Target, an Hpt domain-containing protein from Desulfobacterales: MTDTKNKKEMGQPVFDYEDFLDRIDGDVVLLKEVIEIFLKDTPVLMADLYSAIKSGDTEAVERAAHTLKGATANISAKRMQSLSQHIQLALKEDDVTGLESFIGHFKENFKKLDQVLRDYLV

Starting binder, a nanobody: EVQLVESGGGLVQPGGSLRLSCAASDYTSSINAMGWYRQAPGKGREFVAAIARDGFTEYADSVKGRFTISRDNSKNTVYLQMNSLRAEDTAVYYCAAAKDIGGEVDYWGQGTQVTVSS

This is the structural model for those sequences.
């Protein structure tokens, strides 16, 4: 029987707090600092990705997705990491026809991630 | 009510492959995400992979690059192609369904055993 706080949700968590905290040896001060940097920097990275997708510049899409994948992996933001990985795989398969629909996915999931991360800053 | 029926489990050597299937027998339009969880002896049930109707997929870190989830919309069936299998992949694999990725799992299958042993 699973803990009710950890009911099974389909997919990766938006933010894997325990994974991130464990990787930084429980340093809550560092955790908050990294979250603040992430929240400051990520809107620009997302704007770069959206602009690249809309312009059809596949090289720019790859670079932006790769950067987002790294940034989200660094804080264990597993769902946005997965979204970024999905973009890279779609480009590798030369399957670019659905990329614009994923802009909505990024916007919705960043909104959720932002809300969750800010709870750790208070 | 959605019923999920898994198949394709079995015994395989390390490095081998298996393909799991999950058919939804009473599909409804409110189910947009299907996926796989697994449970090894003495451990909790852990996420493996998920796919949404729009093609978005997610994978657990431990299976990325080795497992591929896919769906056949004409049969309401989801597949998990498992390659490069390792002993630590040994578990009962459960099909799961939810309204969306990120939503609570509403339906579980009965499970199918996968055993990776030399």
């Amino acid at each position: 029987m699973t803990d009710t706080k950890n009911k099974k949700e389909m997919g990766q968590p938006v933010f894997d707090y325990e994974d991130f905290l464990d990787r930084i040896d429980g340093d809550v001060v560092l955790l908050k600092e990294v979250i603040e940097i992430f929240l400051k920097d990520t809107p620009v990275l997302m704007a770069d990705l959206y602009s690249a997708i809309k312009s059809g510049d596949t090289e720019a899409v790859e670079r932006a997705a790769h950067t987002l994948k790294g940034a989200t992996a660094n804080i264990s933001a597993k769902r946005m990491q997965s979204l970024s990985q999905h973009i890279q795989l779609a480009l590798k398969e030369d399957d670019v026809t659905g990329l614009e629909s994923f802009i909505g996915h990024f916007k919705e999931n960043f909104k959720k991630l932002d809300q969750v991360l800010r709870d750790y800053l208070v | 009510e959605v019923q999920l029926v898994e198949s394709g489990g079995g015994l395989v050597q390390p490095g081998g492959s298996l393909r799991l299937s999950c058919a939804a027998s009473d599909y409804t339009s409110s189910i947009n995400a299907m996926g796989w969880y697994r449970q090894a002896p003495g451990k909790g049930r852990e996420f493996v992979a998920a796919i949404a109707r729009d093609g978005f997929t997610e994978y657990a870190d431990s299976v990325k690059g080795r497992f591929t989830i896919s769906r056949d919309n004409s049969k309401n069936t989801v597949y998990l192609q498992m390659n490069s299998l390792r002993a630590e992949d040994t578990a009962v694999y459960y099909c799961a369904a939810a309204k969306d990725i990120g939503g609570e799992v509403d339906y579980w299958g009965q499970g199918t055993q996968v055993t990776v042993s030399s």

The site has two parts. One is a loop near the target's N-terminus, from K7 to Q12, with the greasy side chain of M10 in the middle. The other is a helical face that includes target S82, H86, F102 and H105. The nanobody's framework, CDR2 and CDR3 surround the loop, and CDR2 also reaches the helices. Residues are numbered sequentially along each chain, not by an antibody scheme.

None of these binders has been made or assayed; all structures and outcomes are computed. Each mutant is built on and compared with the reference, the best design so far, and every swap is in the binder.

## Mutant 1: F56N and Y59S

In CDR2, F56 lies against target S82, L83, H86 and F102, while the backbone of Y59 hydrogen-bonds to target Q12. In simulations of the complex, the mutant is predicted to bind far less favorably than the reference. No reliable pose emerges. A small polar amide is probably a poor substitute for a ring on this partly hydrophobic patch, although Y59S may contribute.

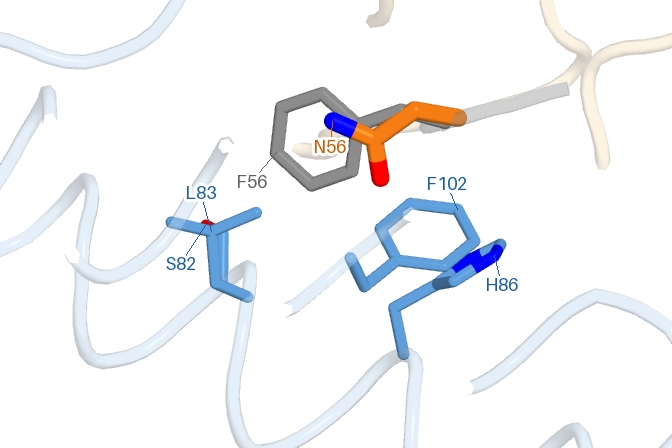
F56N on the reference pose near target S82, L83, H86 and F102, with the old side chain gray, the new one orange and target residues blue. Here and below, any dashes link polar atoms that lie close in one sampled model; a bond that most other predictions lack is treated as absent in the text.

## Mutant 2: A50V

A50, in CDR2, rests against target M10. Upon A50V, the complex is predicted to form about as readily, and the reference stands. Valine keeps that contact, while binder Y37 gains a hydrogen bond to the target's G11 backbone and binder E58 meets target R79. There seems to be room for valine, without a clear benefit in this setting.

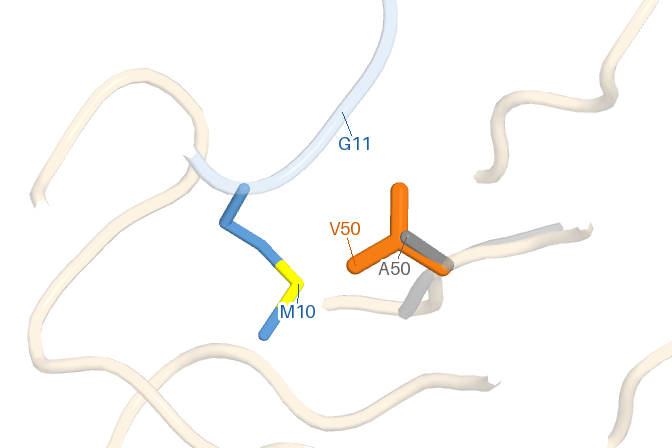
A50V beside target M10 and G11.

## Mutant 3: G35Q, F56L and G102H

G35 in CDR1 grazes target M10, F56 covers the helical patch, and G102 in CDR3 makes a backbone-to-backbone hydrogen bond with M10. The mutant shows a large loss of predicted affinity and has no dependable pose. Replacing the glycines may crowd the target loop, and leucine lacks phenylalanine's flat face, but these effects cannot be separated.

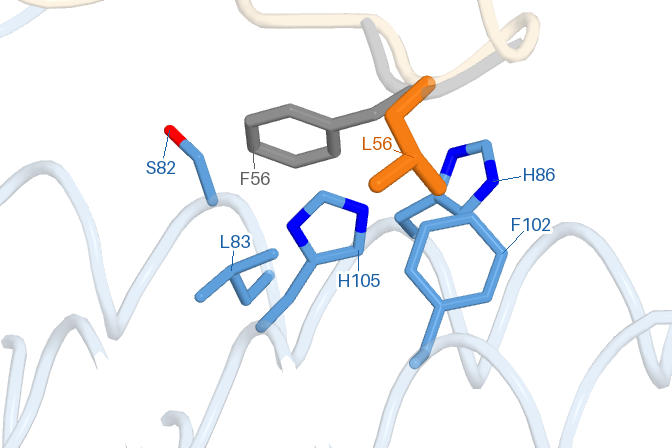
F56L on the reference pose, with target S82, L83, H86, F102 and H105.

## Mutant 4: A33L

A33, in CDR1, only just reaches target M10. The predicted effect of A33L is that binding gets stronger, and this mutant becomes the reference. Leucine packs against M10, as does binder A96, and binder I101 meets target H105. Binder Y37 shifts its hydrogen bond from the target's E9 backbone to G11, and both Y37 and binder R45 let go of target K8. Fuller hydrophobic burial of the methionine is the likely gain.

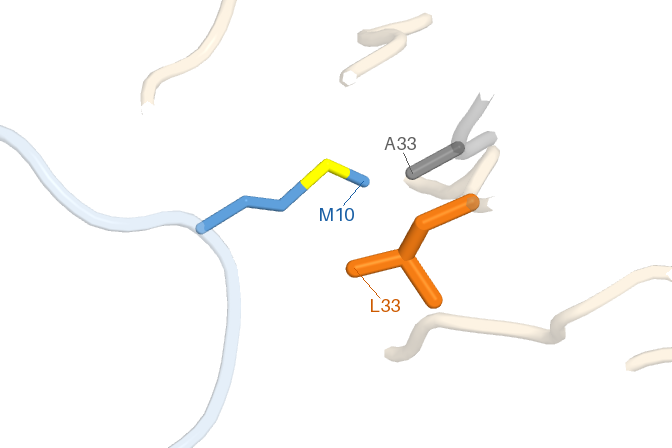
A33L beside target M10.

## Mutant 5: E58D, D100W and G103D

E58 in CDR2 touches and hydrogen-bonds to target Q12 and S82. In CDR3, D100 skims target H105, and G103 bonds to M10 through their backbones. The computed outcome for engagement of the target is an improvement, and all three swaps enter the reference.

The shorter D58 still bonds to Q12 and S82, D103 keeps the backbone bond, and W100 lies against target H86 and H105. Binder Y37 and R45 regain their bonds to the target loop, and F56 trades target L83 for Q85. An indole against histidine rings is a plausible source of the gain, though no swap is tried alone.

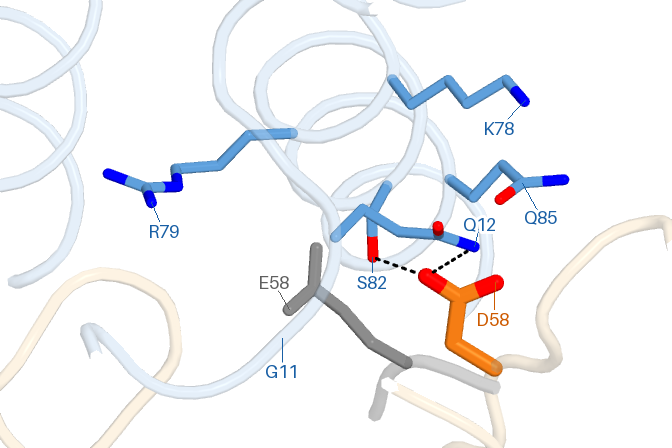
E58D among target Q12, K78, R79, S82 and Q85.

## Mutant 6: F56L, D58T and V105T

F56 now covers target Q85, H86 and L89, and D58 bridges Q12 and S82. V105 in CDR3 touches target K8 and M10 and pairs with the K8 backbone. In simulations, this mutant is predicted to bind much less favorably than the reference, with no convincing pose. It gives up a ring and a carboxylate and puts a hydroxyl beside the methionine; any of these could be costly.

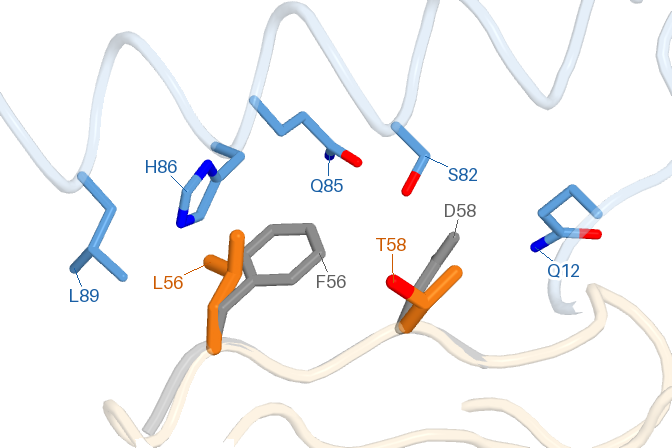
F56L and D58T on the reference pose, with target Q12, S82, Q85, H86 and L89.

## Mutant 7: L33A and A50V

L33 packs against target M10, which A50 now hardly reaches. Upon these swaps, the modelled complex forms more readily, making this the new reference. V50 takes up the contact with M10 as A33 and binder A96 withdraw. Binder D54 settles against target H86, though near the like charge of D95, and binder I101 leaves target R79 and L83. Valine may now cover the methionine better than leucine does from position 33. Since A50V makes no clear difference in the starting design, its value appears to depend on its neighbors.

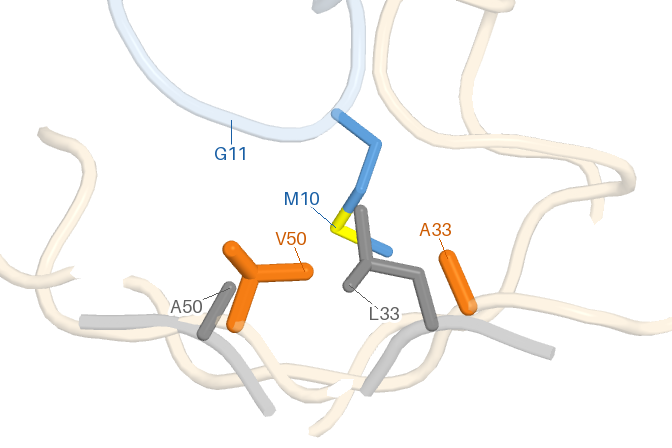
A50V and L33A beside target M10 and G11.

## Mutant 8: D54E and E104T

D54 in CDR2 touches and hydrogen-bonds to target H86, and E104 in CDR3 forms a salt bridge with target K7. The pair brings a steep drop in predicted affinity. Both interactions vanish, and binder W100 also leaves H86, although I101 gains contacts with target L83 and H105. Glutamate may be too long for the histidine bond, and neutral threonine cannot pair charges with lysine.

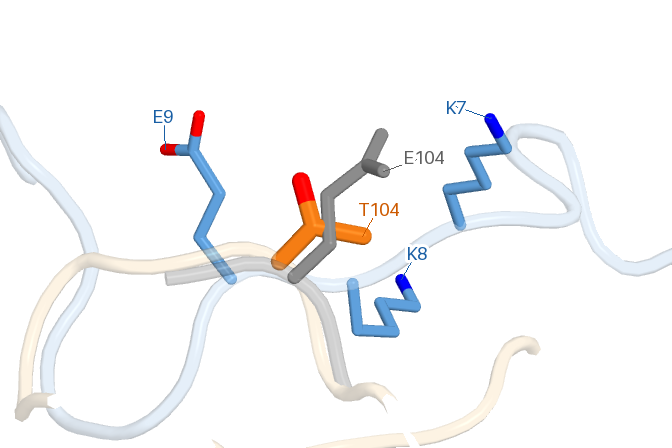
E104T near target K7, K8 and E9.

## Mutant 9: I101W

I101, in CDR3, lightly brushes target M10, G11 and H86. The expected effect of I101W is that binding gets much weaker. Tryptophan does pack against target M10, L83 and H86, so the contacts alone do not explain the result. Its bulk may strain the fit where the target's loop meets its helix.

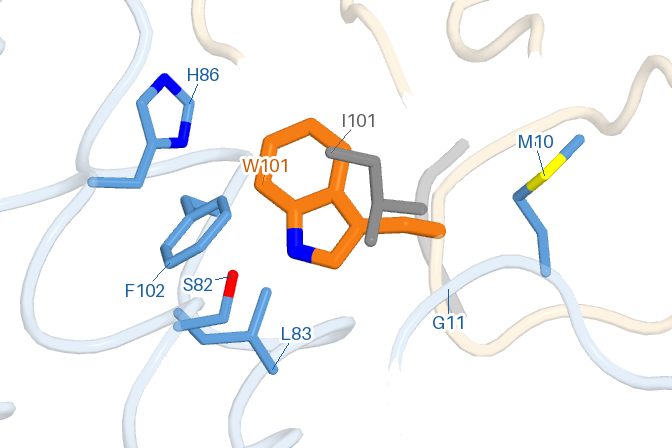
I101W among target M10, G11, L83, H86 and F102.

## Mutant 10: D54S

D54 holds target H86 but sits close to the negative charge of target D95. The predicted outcome of D54S for engagement is a large loss. Serine moves to target Q85 and L89, and binder R53 finds a salt bridge with target E93. Binder F56, however, leaves Q85, H86 and L89 for K78. The aspartate probably keeps CDR2 in register on the helix, which outweighs any repulsion from D95.

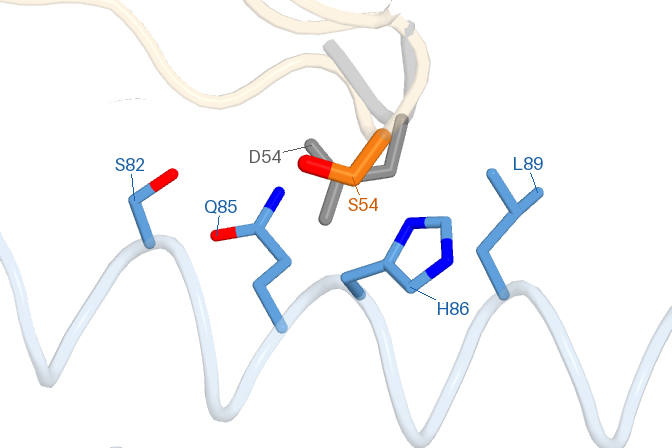
D54S, with the old binder laid onto the new pose, near target S82, Q85, H86 and L89.

## Mutant 11: A96Q and V105Y

In CDR3, A96 sits at the edge of target M10, and V105 lies against K8 and M10. In simulations, the mutant is expected to bind far less favorably than the reference, and its placement is uncertain. Both new side chains are larger and more polar, and may overfill the space around the methionine.

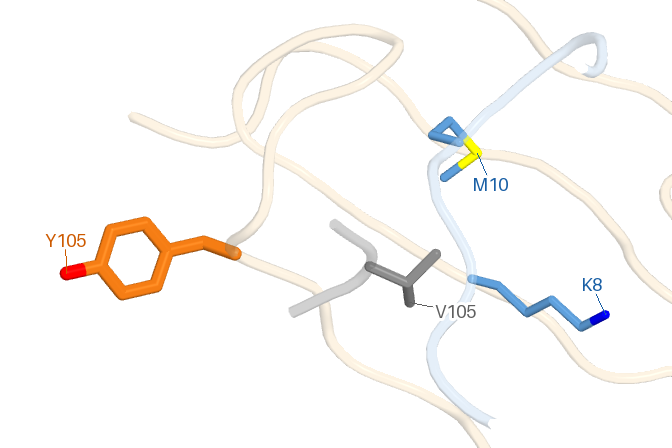
V105Y on the reference pose beside target K8 and M10.

## Mutant 12: G55S, A96Y and I101F

G55 in CDR2 grazes target L89, while A96 and I101 both lie at the margin of target M10. Upon these swaps, the complex is predicted to form much less readily, and no trustworthy pose is found. The aromatic rings may crowd the target loop, and serine may restrict a turn that glycine allows.

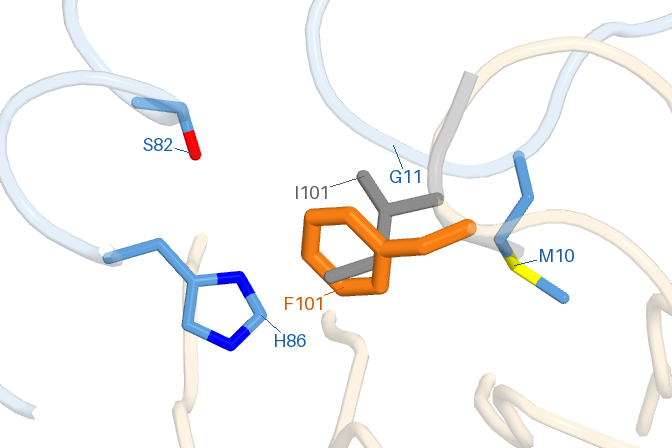
I101F on the reference pose, with target M10, G11, S82 and H86.

## Mutant 13: V50A and W100S

V50 touches target M10, while W100 spans target H86, F102 and H105 and hydrogen-bonds to H105. The mutant shows a large loss of computed affinity. Alanine still reaches M10, but serine makes only glancing contact with M10 and H105. Binder D54 loses H86 and Y37 loses its bond to G11, while F56 picks up target S82 and L83. Removing the indole from its aromatic partners is probably the larger cost, though V50A may add to it.

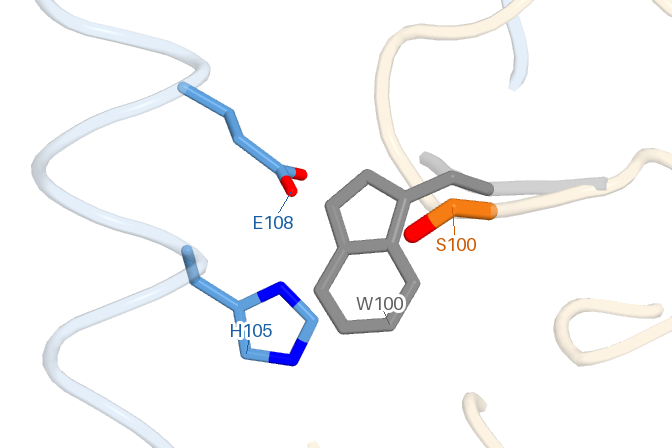
W100S, with the old binder laid onto the new pose, near target H105 and E108.

## Mutant 14: G102L and D103N

Both G102 and D103 hydrogen-bond to the backbone of target M10. The G102 backbone also bonds to target K112, and D103 lies near the like charge of target E108. The predicted effect is that binding gets far weaker. The M10 bonds survive, the charge repulsion goes, and leucine reaches target G11, R79 and L83. Yet the K112 bond is absent, and binder D54 no longer packs against H86. Position 102 may need glycine's flexibility, but the contacts leave the cause open.

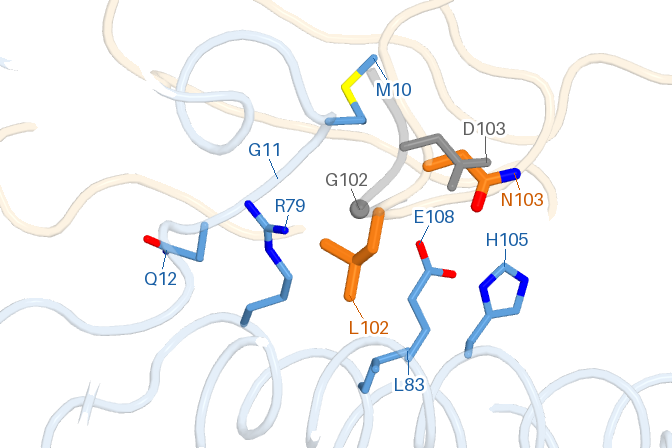
G102L and D103N with target M10, G11, R79, L83 and E108.

## Mutant 15: G55L, I101W and D103P

G55 and I101 make only light contacts, with target L89 and around M10 respectively, and D103 pairs with the M10 backbone. The modelled outcome for engagement is a heavy loss, without a credible pose. I101W is already unfavorable alone. Proline, which has no backbone NH, may also disrupt the pairing with the target loop.

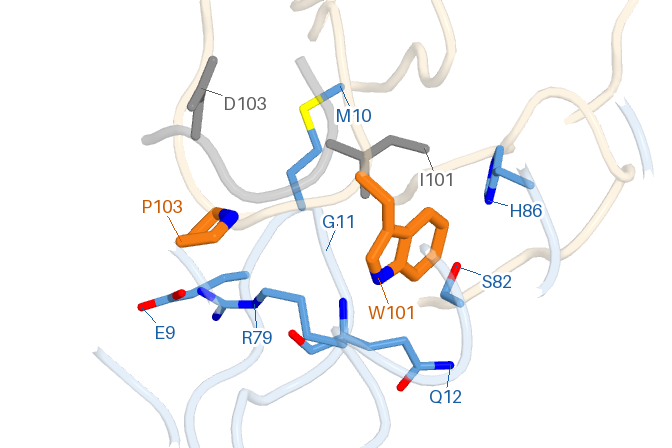
I101W and D103P on the reference pose, with target M10, G11, Q12 and H86.

## Mutant 16: V50A and D103S

V50 rests on target M10, and D103 bonds to the M10 backbone near target E108. In simulations, the mutant is predicted to bind less favorably than the reference. Both M10 contacts persist, binder Y37 also meets M10, and I101 bonds to target H105. However, Y37 loses its bond to target G11, and binder D58 loses Q12. The hold on the loop seems to loosen, and removing the charge near E108 does not compensate.

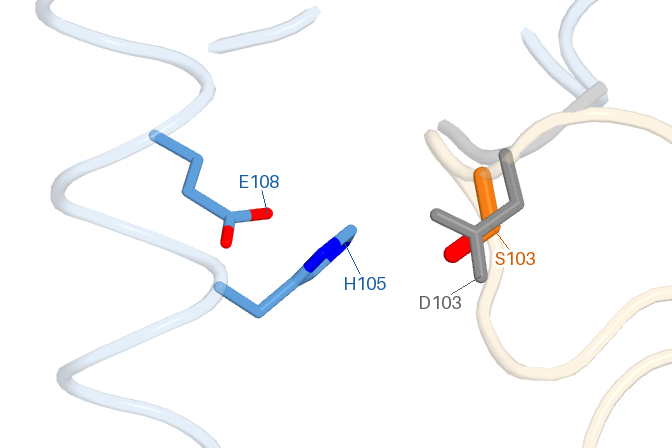
D103S near target H105 and E108.

## Mutant 17: F56T, A97Y and V105K

F56 covers target Q85, H86 and L89, A97 in CDR3 just reaches M10, and V105 lies against K8 and M10. Predicted affinity falls sharply, and no pose is well supported. Threonine offers much less surface than phenylalanine, tyrosine may crowd M10, and lysine would bring a positive charge next to target K8.

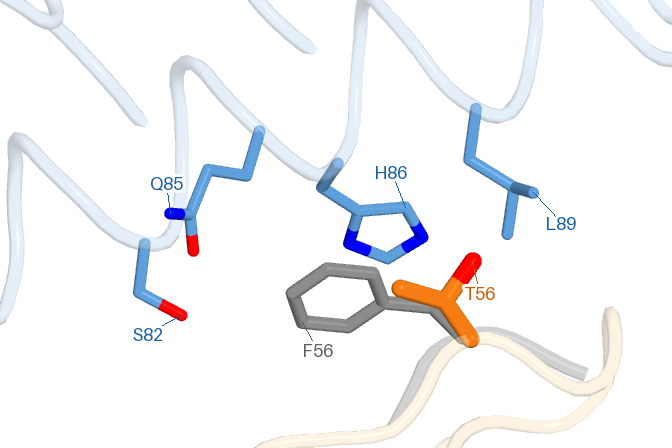
F56T on the reference pose, with target S82, Q85, H86 and L89.

## The resulting design

The best design overall is mutant 7, which differs from the start by A50V, E58D, D100W and G103D. Its interface is modelled with confidence, and it is predicted to bind far better than the starting nanobody.

Final sequence: EVQLVESGGGLVQPGGSLRLSCAASDYTSSINAMGWYRQAPGKGREFVAVIARDGFTDYADSVKGRFTISRDNSKNTVYLQMNSLRAEDTAVYYCAAAKWIGDEVDYWGQGTQVTVSS

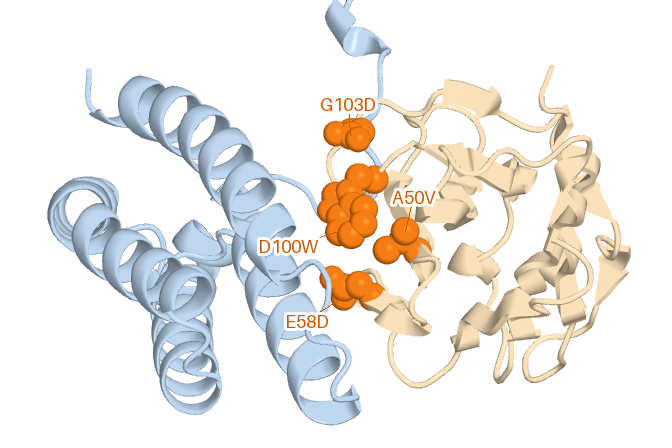
The whole final complex, with the target pale blue, the binder pale orange and side chains that differ from the start as orange spheres.

The predictions favor a binder that holds the target's loop by its backbone and surrounds M10 with modest hydrophobic side chains. Binder Y37, R45, Y59, G102, D103 and V105 supply the hydrogen bonds, while V50, A98 and V105 enclose the methionine. Acidic residues suit the flanks, with binder E104 facing target K7, D61 facing K78, and D58 linking Q12 to S82.

On the helices, the predictions favor aromatic rings at binder positions 56 and 100, on either side of target H86, and an aspartate at 54 that bonds to that histidine. They disfavor tryptophan at 101 and serine at 54, even though each makes new contacts. Less certainly, because the swaps come in combinations, they advise against losing either ring, enlarging G55, A96, A97 or G102, or putting a polar side chain at 105. Nearby like charges appear tolerable, and removing them at the expense of the surrounding fit brings no predicted gain.